Minibinder edits against a DUF305 domain-containing protein

Target, a DUF305 domain-containing protein from Hyphomicrobiales: MTRSISIALGLLALAGPALAQSSHQGHGAAPAPDTAPMGQMGMGMGMMNMESMQTMMKTMMPSPGDAASTKDFKSADMKMMQDMAVPYTGNADIDFRAKMIPHHQGAIDMAKVALAHAKDETTKALAVQIIKDQEREIAEMREWLSKNPPK

Starting minibinder: MKKSAKELFLEFLKEFLKLLNEKEKEEVKEIYGGDDSPDEVLENILKFFEKIEFSDQEYRMYLVYFYQIAQALGSKELIDLFLKYKKLMKALE

Predicted starting complex, target first:
């Protein structure tokens, strides 16, 4: 069960800059970024402060220096993550479709970005096929859910 | 007059932090590691979001971040709170 680990990482990221100052002292041991025991590196990673979380969030967001296609891919990815934030019902047939519909829409959105920006005809052909197949699958999943609504 | 994404997020966050039970508050303090009490840690989290202005997209992603915490806690109350504010955030579009 990894629920407690997810809680710890989430709340640690929100805890603020004081932990960053603590890691500054680093007991004098030289950092070993390649083969060091994961416990030491894991502790450093698990002690992210609010500023580190804000920096990570800004990396995920479209930025002024990004290529137009990169901005569009980032936006599609973020929308997919927001739309996939749906609670589980405990019914696998419902939960599968509730998660897969927004996941498929994200793939369609990214394929549309590829159509707008890519130049290679094989990339464009793949994107067209992805859109076609996943639009059909979304329609099938929505129809199933309409006949089997979540409670 | 619509509330801003910031106003909606801060409302959500204040209720979220209020709904944490004492065990969950202690988990935050243990993870944070400093000398602050659990309640001081929660206050610092709120002050962080009050101090900084984020974009509307950033507030929506922070909302999802807290949803992941609610899901890991298995708290129906926190999940219901998230769903309320997800809908309110969507209505700003």
């Amino acid at each position: 069960m990894t629920r407690s680990i997810s809680i710890a990482l989430g709340l640690l990221a929100l805890a603020g800059p004081a932990l960053a100052q603590s890691s500054h002292q680093g007991h004098g041991a030289a950092p070993a970024p390649d083969t060091a025991p994961m416990g030491q590196m894991g502790m450093g990673m698990g002690m992210m402060n609010m500023e580190s979380m804000q920096t990570m969030m800004k990396t995920m967001m479209p930025s002024p220096g990004d290529a137009a296609s990169t901005k569009d891919f980032k936006s599609a990815d973020m929308k997919m993550m927001q739309d996939m934030a749906v609670p589980y019902t405990g019914n696998a047939d419902i939960d599968f479709r509730a998660k897969m519909i927004p996941h498929h829409q994200g793939a369609i959105d990214m394929a549309k970005v590829a159509l707008a920006h890519a130049k290679d005809e094989t990339t464009k052909a793949l994107a067209v096929q992805i859109i076609k197949d996943q639009e059909r699958e979304i329609a099938e999943m929505r129809e199933w859910l309409s006949k089997n609504p979540p409670k | 007059m619509k509330k801003s994404a910031k106003e909606l997020f801060l409302e959500f966050l204040k209720e979220f932090l209020k709904l944490l039970n004492e065990k969950e508050k202690e988990e935050v303090k243990e993870i944070y590691g400093g000398d602050d009490s659990p309640d001081e840690v929660l206050e610092n989290i709120l002050k962080f979001f009050e101090k900084i202005e984020f974009s509307d997209q950033e507030y929506r992603m922070y909302l999802v971040y807290f949803y992941q915490i609610a899901q890991a806690l298995g708290s129906k109350e926190l999940i219901d709170l998230f769903l309320k504010y997800k809908k309110l955030m969507k209505a700003l579009e």

All structures and binding effects described here are computational predictions, not laboratory measurements.

1. Y32F is predicted to improve binding over the starting design. In binder helix 2, Y32 has no steady partner, whereas F32 rests against target M50 and forms a backbone-to-backbone hydrogen bond with target G46. Without its hydroxyl, the ring probably settles more easily beside the nonpolar methionine. This candidate becomes the template, the best design so far and the base for further edits.

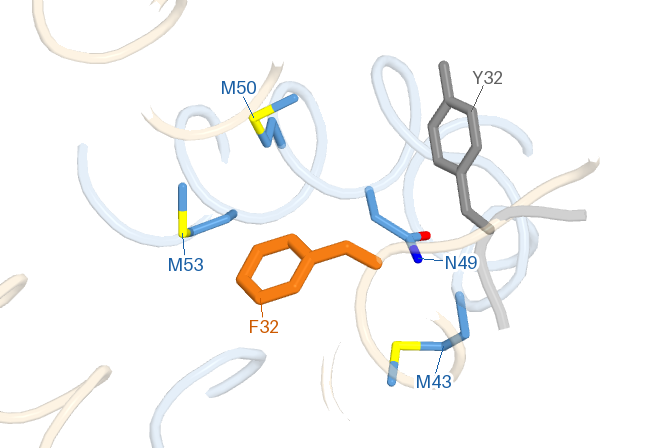
Y32F near target M43, N49, M50 and M53, with the old binder overlaid on the new pose (old side chain gray, new orange, target residues blue). Throughout, dashed lines are the polar contacts of just the one model drawn; the text follows the consensus of the predictions, so the two can differ.

2. With G33Y/E58D, predicted binding is far weaker. In the template, loop residue G33 grazes target M43 to G46 and N49, and E58 in helix 4 lies against target M57 and M61. The candidate cannot be placed reliably on the target. Tyrosine may crowd or stiffen the loop, or the shorter aspartate may miss the methionines. Neither edit is kept.

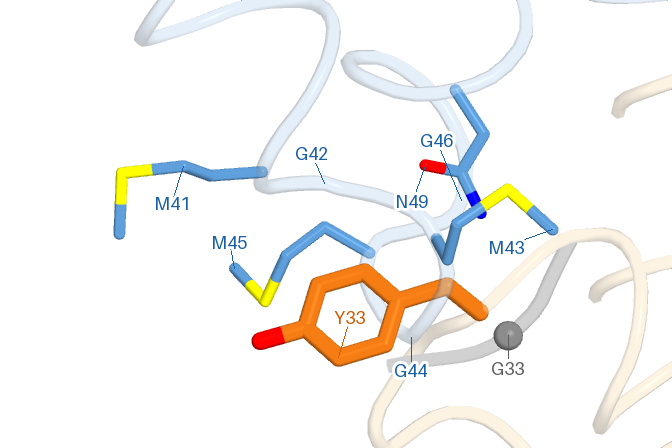
G33Y overlaid on the earlier design's pose, beside target M41 to G46 and N49.

3. F32Y/F48S is predicted to impair binding, so the template stands. The binder shifts, and Y32 meets target N49 instead of G46 and M50. In helix 3, F48 covers target M50, M53 and Q54, while the small, polar serine reaches only M50. Since F32Y undoes the favorable edit of candidate 1, the serine's share of the loss is unclear.

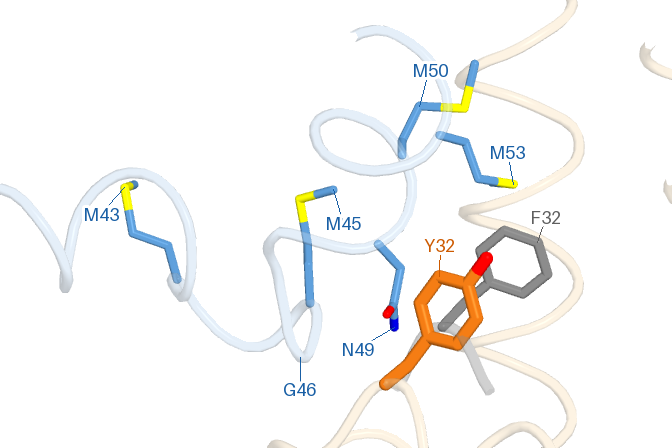
F32Y among target M43, M45, G46, N49, M50 and M53.

4. M61W/Y65V makes predicted binding much weaker and is dropped. Both positions lie in helix 4, where binder M61 nestles among target M57, M61, M78, M81 and Q82, and Y65 leans on target M53. No dependable bound arrangement emerges for the candidate. A rigid tryptophan may not fit where methionine can bend, and valine may be too short to replace a ring.

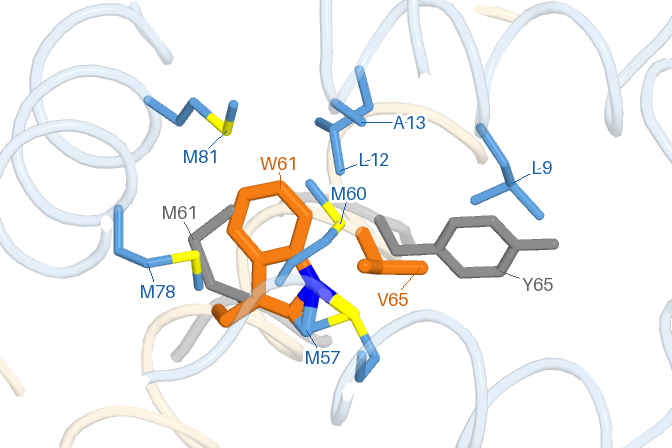
M61W/Y65V with target L9, L12, A13, M57, M60, M78 and M81.

5. For Q57E/Y67F, predicted binding is stronger, and both helix 4 edits enter the template. Like the glutamine, E57 touches target M61 and M78 and hydrogen-bonds to Q82. F67 gives up tyrosine's hydrogen bond to the target V86 backbone, but extends its packing from A85 to V86 and P87. Broader nonpolar contact with this loop is a plausible cause, although the new charge at 57 could also contribute.

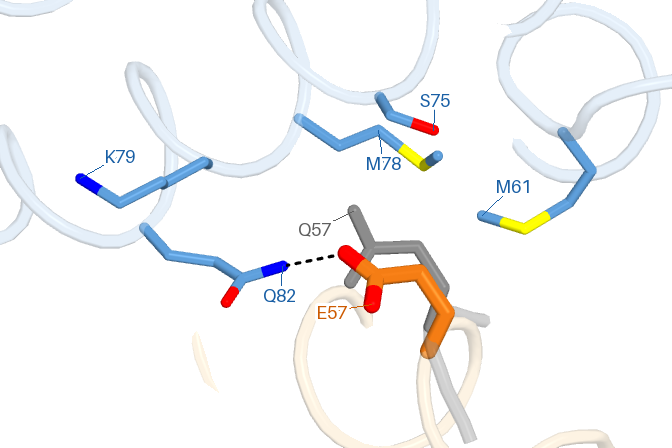
Q57E beside target M61, S75, M78, K79 and Q82.

6. Y65D is predicted to impair binding severely and is not retained. Tyrosine sits against target M53, whereas aspartate only brushes M53 and M57. The binder moves, and its F48 and F49 also lose target M53. A short, charged side chain is probably costly to bury among methionines, and the ring may help hold its neighbors in place.

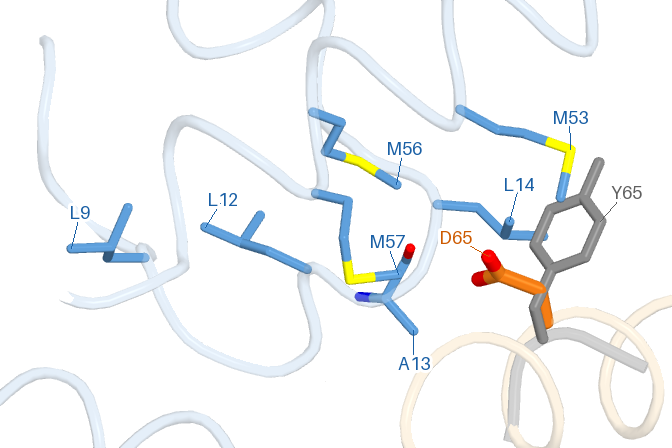
Y65D with nearby target residues, including M53, M56 and M57.

7. D36E/L83V is predicted to improve binding and becomes the template. Binder loop position 36 has no lasting target contact before or after, and V83 in helix 5 meets target P87 just as leucine does. Elsewhere, binder F32 gains contact with target M53. The contacts at the edited positions do not explain the improvement.

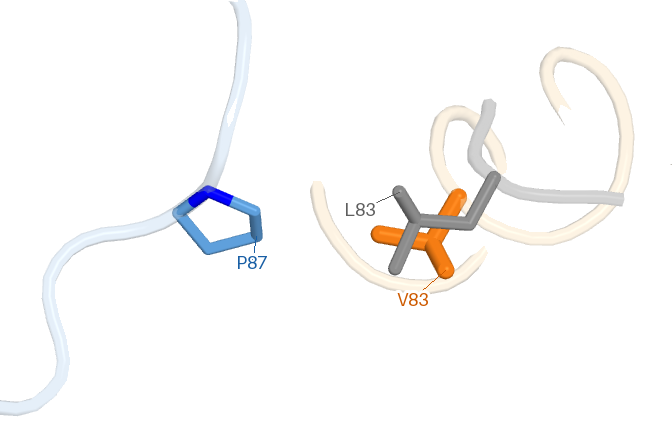
L83V next to target P87.

8. Predicted binding is far weaker with Y65R/Q71Y, leaving the template unchanged. In helix 4, Y65 lies against target M53 and M56, while Q71 only skims target V86 and Y88. The candidate's placement is too uncertain to assign contacts. Charge at 65 is a likely problem, as in candidate 6, but the added bulk at 71 may also matter.

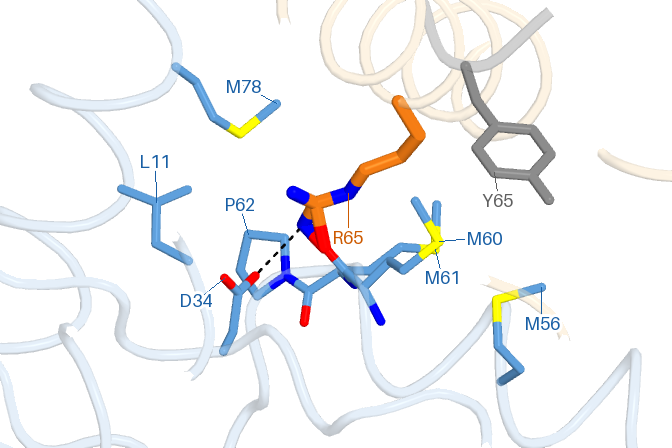
Y65R with target L11, D34, M56, M60, M61, P62 and M78.

9. E36M/Y65R is predicted to impair binding greatly and is discarded. M36 hardly reaches target G46, and R65 keeps target M53 but loses M56. The binder shifts: its F49 gains target M50 and its E58 gains M57, but F48 and F49 leave target M53, and binder M61 leaves target M61. Arginine now fares poorly alongside two different edits, suggesting that this nonpolar patch disfavors either charge.

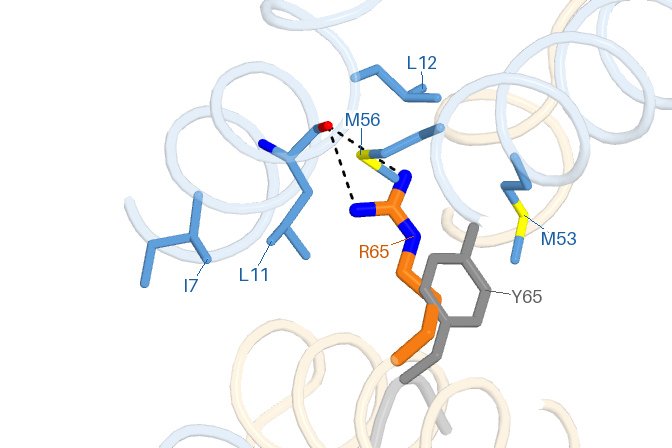
Y65R near target I7, L11, L12, M53 and M56.

10. E30F leaves predicted binding about the same. In helix 2, E30 has no consistent target contact. The phenylalanine reaches target G39, while binder Y65 loses target M56. These changes may offset each other, or a glycine may simply offer the ring little surface. The template keeps E30.

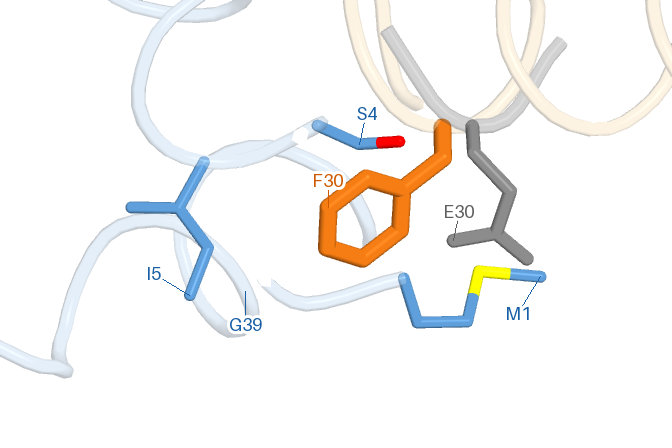
E30F with target M1, S4, I5 and G39.

11. E57Q/Y65F gives weaker predicted binding and is not adopted. Q57 retains the contacts with target M61 and M78 and the hydrogen bond to Q82. F65 stays on target M53 but trades M56 for L11, and binder E58 gains target M57. The cost could come from the repositioned ring, its missing hydroxyl or the lost charge at 57; this pair cannot separate them.

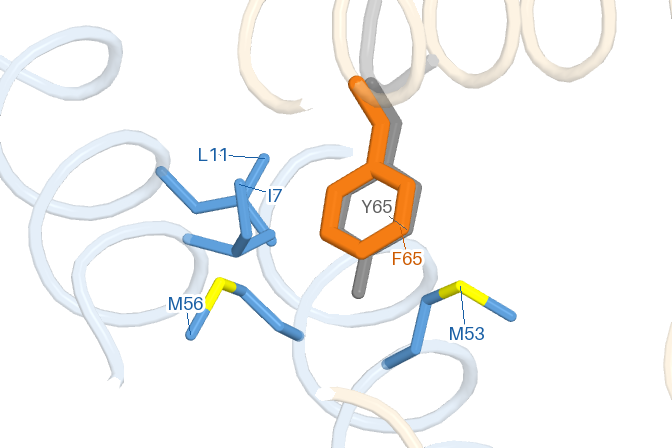
Y65F beside target I7, L11, M53 and M56.

12. With F48M/M61L, predicted binding is much weaker, so the template stays. M48 holds target M50 and Q54 but loses M53. Binder L61 keeps only target M57 and M78, giving up M60, M61, M81 and Q82. Binder F32 and Y65 also lose target M53 and M56, respectively, though E36 picks up target M43. Branched leucine seems unable to match methionine's reach, but removing the ring at 48 may matter too.

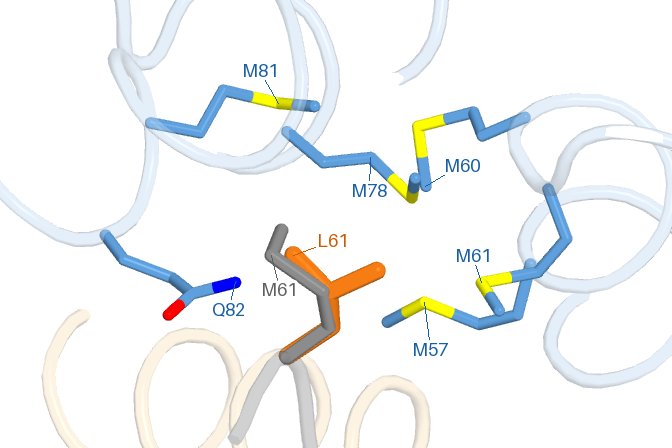
M61L among target M57, M60, M61, M78, M81 and Q82.

13. E30Y/F48T is predicted to impair binding, and neither edit carries forward. Y30 makes only glancing contact with target G46, and T48 retains target M50 without M53 or Q54. As the binder shifts, its F49 slides from target M53 to M50, its M61 loses target M61, and its Y65 loses M56. Because position 30 tolerates a ring in candidate 10, the small side chain at 48 is the likelier cause.

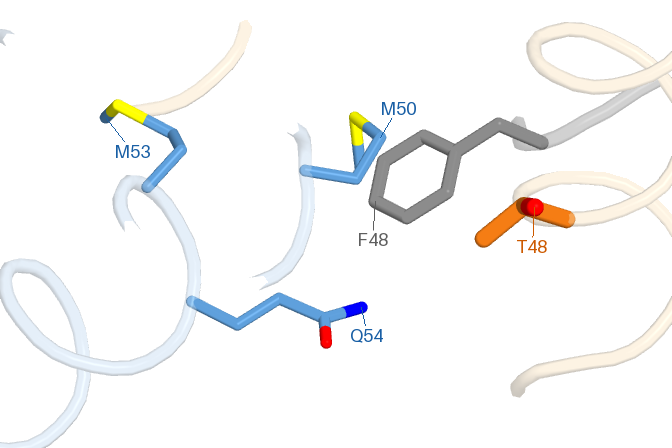
F48T facing target M50, M53 and Q54.

14. Predicted binding is weaker for E27F/R60M, which is set aside. Position 27 in helix 2 makes no steady contact with either side chain. In helix 4, binder M60 still touches target Q82 but lacks arginine's hydrogen bond to it. The binder moves, and E57 also loses its bond to Q82, although F32 regains its backbone bond to target G46. Leaving the Q82 amide without these polar partners plausibly explains the decline.

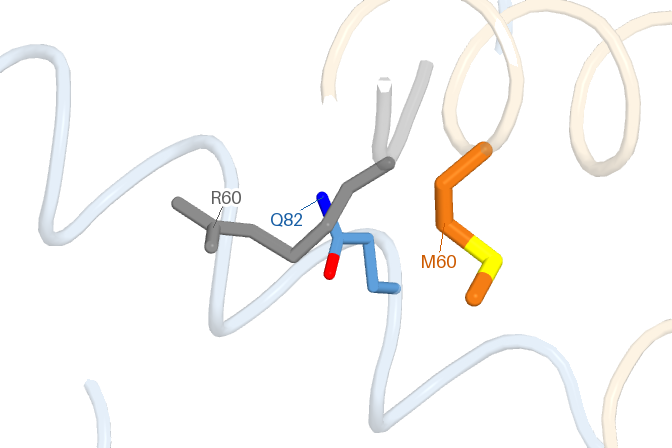
R60M next to target Q82.

15. E57Y is predicted to impair binding sharply, and the template keeps E57. Tyrosine still lies against target M61 and M78, but the hydrogen bond to Q82 disappears. Binder F32, M61 and Y65 also lose target M53, M61 and M56, respectively. Both glutamate and glutamine make that bond, so the bulky ring probably removes a polar anchor while disturbing the wider packing.

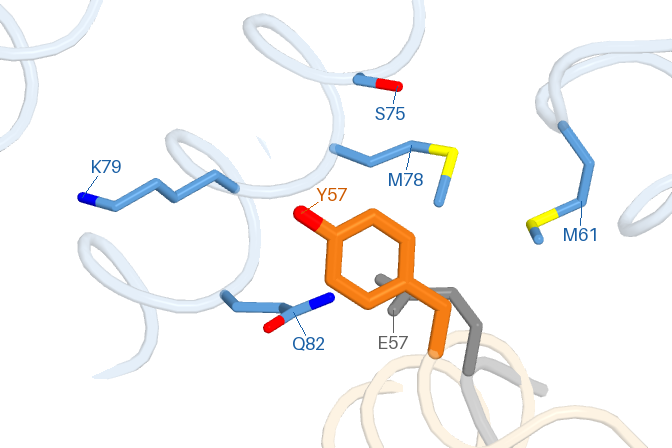
E57Y beside target M61, S75, M78, K79 and Q82.

The best design overall is candidate 7, which carries Y32F/D36E/Q57E/Y67F/L83V. Its interface is modelled with confidence, and its predicted binding is far stronger than that of the starting design.

Final sequence: MKKSAKELFLEFLKEFLKLLNEKEKEEVKEIFGGDESPDEVLENILKFFEKIEFSDEEYRMYLVYFFQIAQALGSKELIDLFVKYKKLMKALE

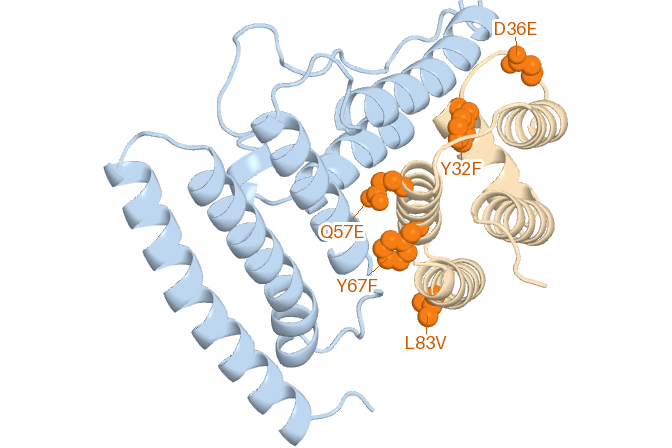
The final complex, with the target pale blue, the binder pale orange and side chains that differ from the start as orange spheres.

The predictions favor a binder that covers the target's methionine-rich helices with large, uncharged side chains. Binder F32, F48, F49, Y62 and Y65 gather around target M53, while the flexible binder M61 reaches among target M57, M60, M61, M78 and M81. Beside this core, binder E57 and R60 hydrogen-bond to target Q82, and K86 bonds to the backbone of Q82 and A85. Nonpolar binder residues F67, I79, F82 and V83 cover the target loop from A85 to P87.

The clearest things to avoid in the binder are charge at 65, a bulky ring at 57 and a ring hydroxyl at 32. On the less direct evidence of paired edits, the predictions also disfavor giving up the ring at 48, exchanging methionine at 61 for a branched or bulky residue, and losing the hydrogen bond at 60.